User: How does this starting nanobody sit on its target, the bacterial endolytic peptidoglycan transglycosylase RlpA?

Target: MQHIQKGLLLSLCLLLAACSSRYDESHGGSWRGYSETGYASYYADRYHGKKTASGERYRNNLNSAAHMELPFGSMVRVTNLANGKSVVVKVNDRGAFKNGRIIDLSKSAFSTIGNIREGIIKVKIEVL

Nanobody: QVQLVESGGGLAKPGGSLRLSCVATGTIISSYDLGWYRQAPGKDRELVAEITTRGSTNYADSVKGRFTISRDDAKNAVYLQMSDLKSEDTAVYYCNIRRYPPGGGPGDYEEYWGQGTRVTVSS

In silico complex, binder last:
Amino acid sequence: MQHIQKGLLLSLCLLLAACSSRYDESHGGSWRGYSETGYASYYADRYHGKKTASGERYRNNLNSAAHMELPFGSMVRVTNLANGKSVVVKVNDRGAFKNGRIIDLSKSAFSTIGNIREGIIKVKIEVL
Amino acid sequence: QVQLVESGGGLAKPGGSLRLSCVATGTIISSYDLGWYRQAPGKDRELVAEITTRGSTNYADSVKGRFTISRDDAKNAVYLQMSDLKSEDTAVYYCNIRRYPPGGGPGDYEEYWGQGTRVTVSS
């Protein structure tokens, strides 16, 4: 069972990579199934109540995220690779990310899958 | 001084087409995400389409398949090709450019708006 699942996962990863590489971003194609690995951080408390890029207000206790490219309203599963915990977030904001960061999470979303004291966690994101 | 000047609005019949243009002066748009928003009477301003610095596009569900956003960084311009127009598309359309500082969050981004161009689709 485990060996079959590992073999299937490797094959699926190659297929997903091929599908992702065939996604035509210039024509406004679908992001469904898109996945990415990188680092996540979270918003500072001072941003609570401020307007995001989508026009929605940021709330510490709602599960939301900023991403550079994903459409506003995208539902994204974020998995902490160190512990396997996950949370689903709505993309409602944009940001500029460096040094391998790919997503900023709301405080509640980050706290669901990690400890705030970590500051930064390694994650996989998957567009649902 | 950054200015965004929209053009191409006007009156159209249902099923018709219009092409909106927005030309920026006072900055170079290549480093900005570009967008078209609209506001119908009595409603909030809503995103219609955006195109990122890398060329990825995002559309409101109500216009997907009918509208196409494009950018021409050499001409410092963003366009909205509107096809199969419906009465529900009647609104003032606003051009937007937006840039995000590294390490910033909500309220920190740099943003400019055009004055708007009216689109009326008569039933």

Model: In CDR2, binder Glu50 forms a salt bridge with target Arg94, while binder Thr52, Arg54 and Ser56 gather around target Glu69. CDR3 stretches from target Tyr47 past Ala53 to Lys98. Numbering is sequential along each chain. Every structure and outcome here is computed, not measured.

User: Should p.Asn58Gly be avoided?

Model: No, it boosts predicted binding and becomes the current lead. Binder Asn58 rests against target Pro71, whereas glycine makes no lasting contact. A polar amide may suit this nonpolar spot less than no side chain at all.

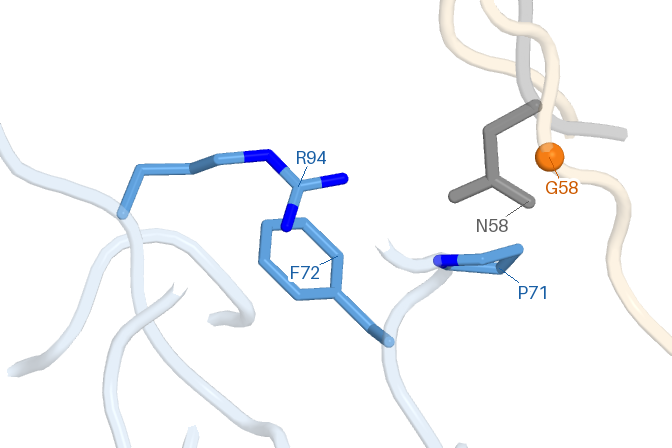
Substitution p.Asn58Gly, old in gray and new in orange, with target Pro71, Phe72 and Arg94 in blue. Each close-up shows one of several predicted models, with close polar atoms joined by dashes; the description keeps to bonds found in a majority of the models.

User: Does p.Gly105Trp make the binder stick better?

Model: No, predicted binding is far worse. Binder Gly105 hydrogen-bonds through its backbone to target Tyr47, and the variant cannot be placed reliably. This CDR3 position may need glycine's smallness or flexibility.

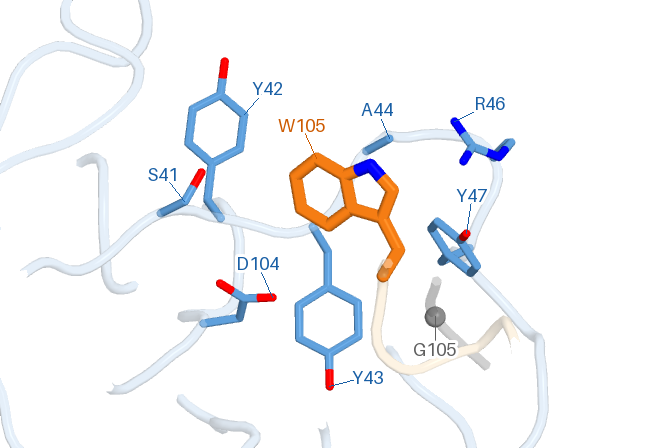
Substitution p.Gly105Trp with target Tyr43, Arg46 and Tyr47.

User: Briefly: p.Arg54Lys/p.Ser56Met/p.Gly104Leu/p.Gly105Ser and binding?

Model: Greatly impaired in the prediction, with no trustworthy pose. Methionine lacks the hydroxyl that binder Ser56 offers target Glu69, and two glycines near target Tyr47 are replaced, but no single cause is isolated.

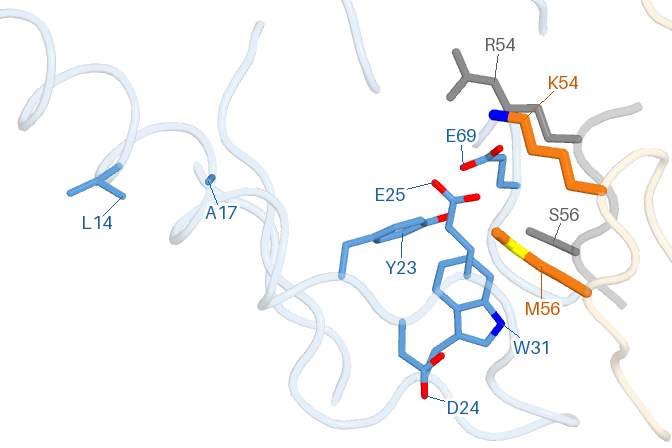
Substitutions p.Arg54Lys/p.Ser56Met with target Glu25, Trp31 and Glu69.

User: If the binder carried p.Glu50Asp/p.Thr52Tyr/p.Gly105Asp, would binding get stronger?

Model: No, it is expected to weaken sharply, and the pose is uncertain. The original residues engage target Arg94, Glu69 and Tyr47, respectively. Binder Asp50 may be too short for the salt bridge, and Tyr52 too bulky for its site.

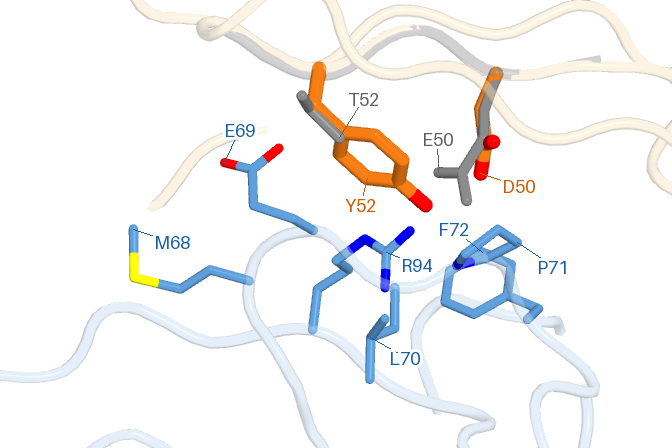
Substitutions p.Glu50Asp/p.Thr52Tyr, laid onto the earlier pose, with target Glu69, Phe72 and Arg94.

User: Should p.Glu50Trp/p.Arg54Phe/p.Gly58His be avoided?

Model: Yes, modelled binding drops steeply, and no dependable pose emerges. The binder loses charges complementary to target Arg94 and Glu69, a plausible cause, though histidine's share is unknown.

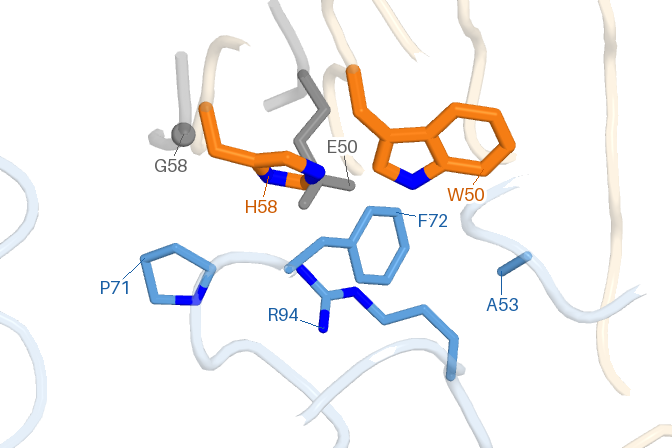
Substitutions p.Glu50Trp/p.Gly58His with target Pro71, Phe72 and Arg94.

User: Does p.Gly58Tyr/p.Arg99Lys/p.Pro102Phe give a better grip?

Model: Yes, predicted binding improves, making this the current lead. Binder Tyr58 covers target Pro71 and Phe72. Binder Phe102 keeps proline's contacts with target Ala96 and Lys98 and adds Phe97, while binder position 99 stays unengaged. The rings probably help by burying nonpolar surface, although other CDR3 contacts also change and no substitution can claim the gain alone.

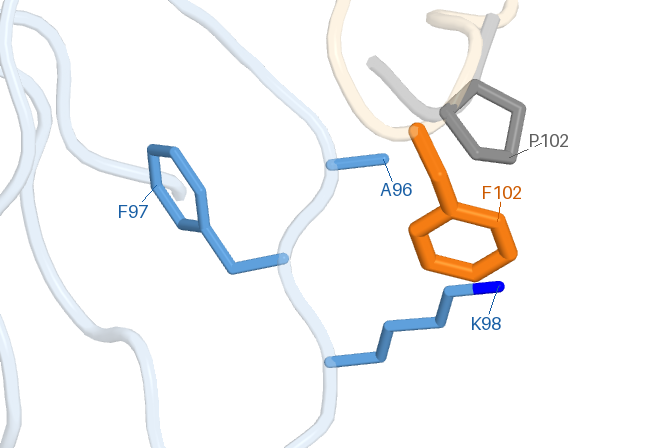
Substitution p.Pro102Phe with target Ala96, Phe97 and Lys98.

User: Briefly: p.Arg98Glu and binding?

Model: It severely impairs predicted binding. Binder Arg98 hydrogen-bonds to the backbone of target Ala53, and with glutamate no pose is convincing. That likely reflects a need for a donor, which a carboxylate cannot supply.

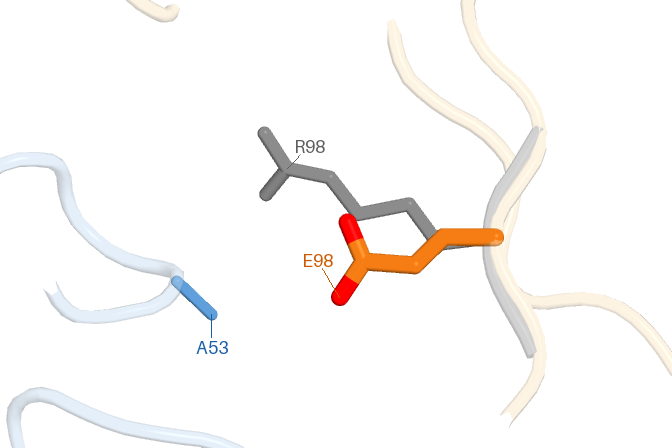
Substitution p.Arg98Glu, laid onto the earlier pose, with target Ala53.

User: With p.Asp33Asn/p.Thr53Ser/p.Tyr58Phe/p.Pro101Arg, would binding get stronger?

Model: Yes, it is predicted to strengthen, and this becomes the current lead. Binder Phe58 still covers target Pro71 and Phe72 without the hydroxyl, and the other three positions make little or no contact before or after. Binder Tyr100 gains target Ala96, while a backbone bond to target Lys51 disappears. These contacts do not clearly explain the improvement.

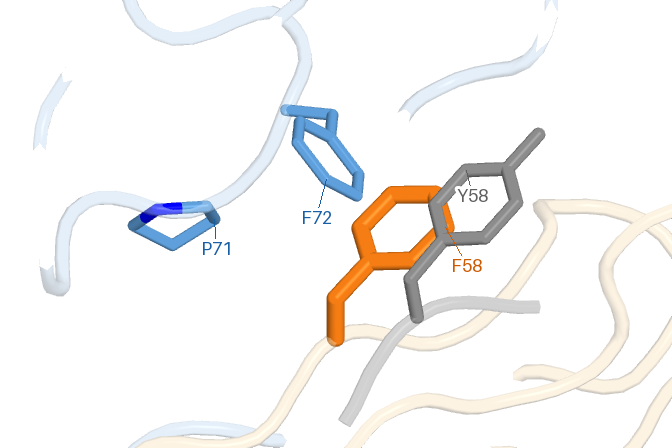
Substitution p.Tyr58Phe with target Pro71 and Phe72.

User: Should I avoid p.Thr57Leu/p.Tyr59His/p.Gly103Tyr/p.Gly105Ile?

Model: Yes, computed binding falls sharply. Binder Tyr103 reaches target Lys98, but binder Ile105 leans on target Tyr47 without glycine's backbone hydrogen bond. The pose shifts, and binder Pro106 leaves target Tyr47, Lys50 and Thr52, which may outweigh the new contacts.

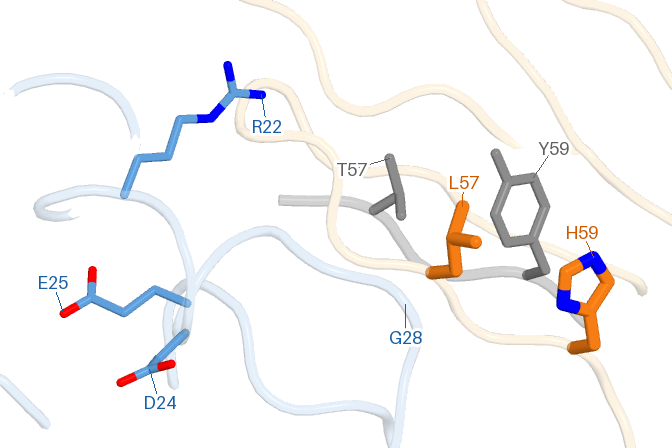
Substitutions p.Thr57Leu/p.Tyr59His with target Arg22, Asp24, Glu25 and Gly28.

User: Does p.Ile51Gln/p.Arg54Asn/p.Phe102Leu make it stick better?

Model: No, predicted binding is worse. Binder Asn54 hydrogen-bonds to target Glu69, but binder Leu102 misses target Phe97. CDR3 also trades some of its hold on target Tyr47 and Lys50 for hydrogen bonds with target Ala96 and Arg101, apparently a poor exchange.

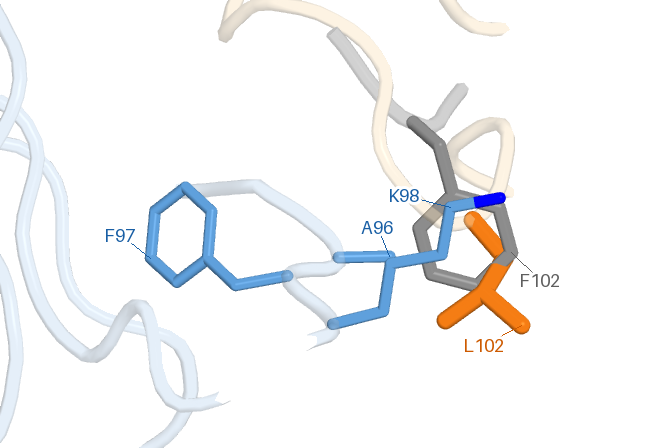
Substitution p.Phe102Leu with target Ala96, Phe97 and Lys98.

User: In short: p.Ser56Tyr/p.Tyr100Leu/p.Phe102Ala/p.Asp108Glu and binding?

Model: Predicted to be much weaker, with no reliable placement. The binder loses both rings lying along target Arg94 to Lys98, and its hydrogen-bond partners for target Glu69 and Tyr47 change. Any of these could contribute.

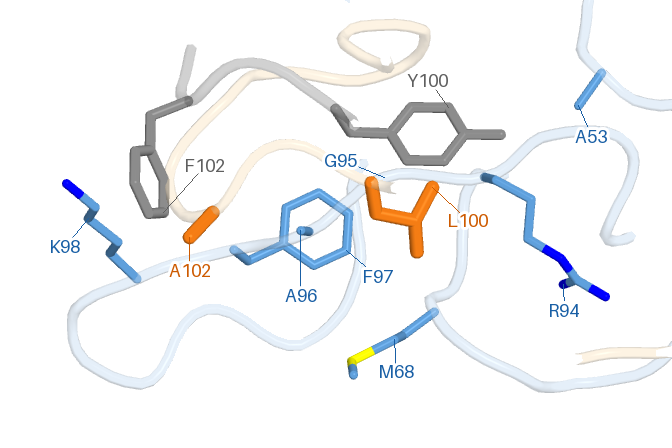
Substitutions p.Tyr100Leu/p.Phe102Ala with target Ala53 and Arg94 through Lys98.

User: If it carried p.Ser56Arg/p.Phe58Ser/p.Tyr100Val/p.Phe102Tyr, would binding strengthen?

Model: No, it is expected to weaken greatly. Binder Arg56 swaps a hydrogen bond with target Glu69 for a salt bridge with target Glu25. Binder Ser58 bonds to target Phe72's backbone instead of packing against it, binder Val100 loses target Ala53 and Arg94, and binder Tyr102 loses target Phe97. New polar contacts seemingly cannot replace that packing.

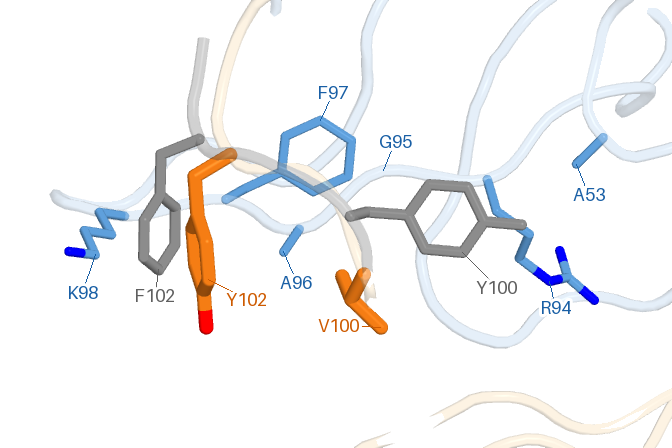
Substitutions p.Tyr100Val/p.Phe102Tyr with target Ala53 and Arg94 through Lys98.

User: Should p.Phe58Asn be avoided?

Model: Yes, predicted binding drops. Asparagine keeps target Pro71, but binder positions 58 and 50 both lose target Phe72. This single substitution supports a preference for a ring over an amide here.

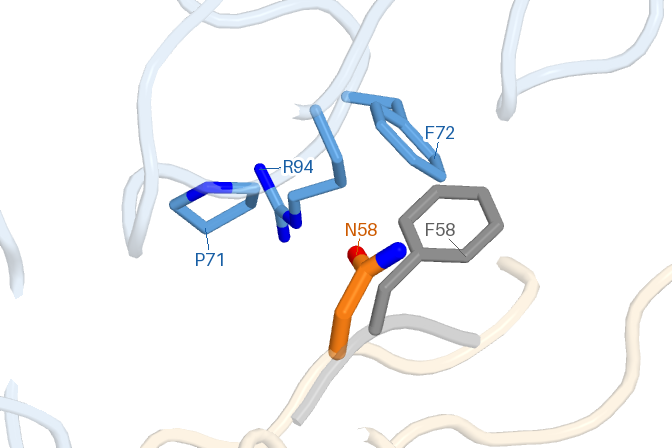
Substitution p.Phe58Asn with target Pro71, Phe72 and Arg94.

User: Does p.Arg98Gln help the binder stick?

Model: No, modelled binding is far worse. Glutamine only grazes target Ala53, losing arginine's hydrogen bond, and new bonds elsewhere do not compensate. Together with the glutamate variant, this suggests arginine's reach or positive charge matters.

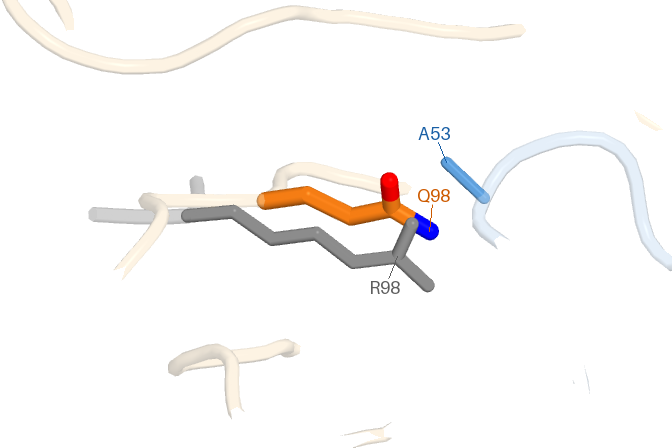
Substitution p.Arg98Gln with target Ala53.

User: Briefly: p.Arg54Lys/p.Tyr59Asn/p.Gly105Leu and binding?

Model: Heavily impaired, by prediction. Binder Lys54 still meets target Glu69, but binder Leu105 touches target Tyr47 without the backbone bond. As with isoleucine, binder Pro106 leaves target Tyr47, Lys50 and Thr52, suggesting that bulk at binder position 105 displaces the loop.

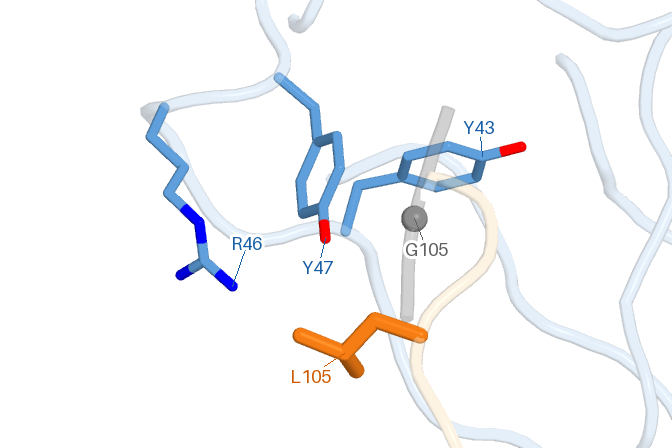
Substitution p.Gly105Leu with target Tyr43, Arg46 and Tyr47.

User: Would binding get stronger with p.Arg54Trp/p.Gly55Ser/p.Tyr59Trp?

Model: No, it is predicted to weaken substantially. Binder Trp54 stays against target Glu69, binder Trp59 reaches target His27, and binder Ser56 switches its hydrogen bond to target Glu69's backbone. Losing arginine's charge or glycine's flexibility may matter, but the contacts hardly explain so large a drop.

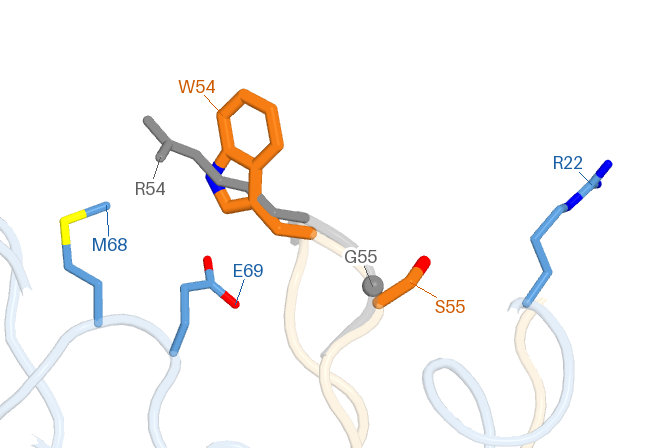
Substitutions p.Arg54Trp/p.Gly55Ser with target Arg22, Met68 and Glu69.

User: Which design comes out best, and what does this target want?

Model: The current lead, predicted to bind far better than the start and with a confidently modelled interface, carries p.Asp33Asn/p.Thr53Ser/p.Asn58Phe/p.Arg99Lys/p.Pro101Arg/p.Pro102Phe.

Its sequence: QVQLVESGGGLAKPGGSLRLSCVATGTIISSYNLGWYRQAPGKDRELVAEITSRGSTFYADSVKGRFTISRDDAKNAVYLQMSDLKSEDTAVYYCNIRKYRFGGGPGDYEEYWGQGTRVTVSS

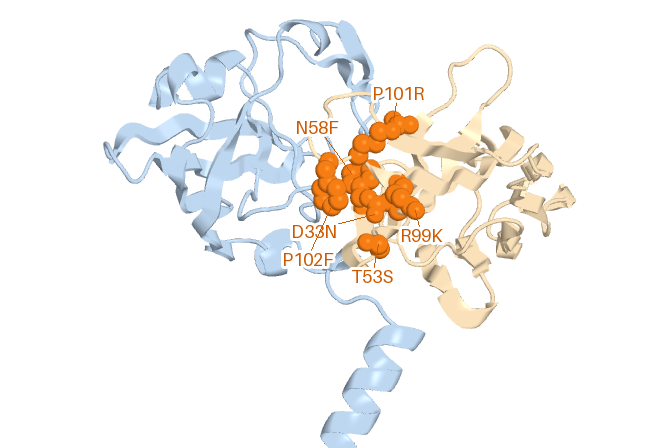
The final complex, target pale blue and binder pale orange, with side chains that differ from the start as orange spheres.

The predictions favor aromatic binder residues on the target's loops: Phe58 against target Pro71 and Phe72, Tyr100 against target Ala53 and Arg94 to Ala96, and Phe102 against target Ala96 to Lys98. They also favor keeping binder Glu50 opposite target Arg94, and polar binder Thr52, Arg54 and Ser56 around target Glu69. Among these, only position 58 is tested alone.

The clearest residues to preserve are binder Arg98, which bonds to target Ala53's backbone, and binder Gly105, which appears to keep neighboring Pro106 seated by target Tyr47. The predictions argue against adding a side chain at binder position 105, putting glutamate or glutamine at 98, or trading the interface rings for smaller residues.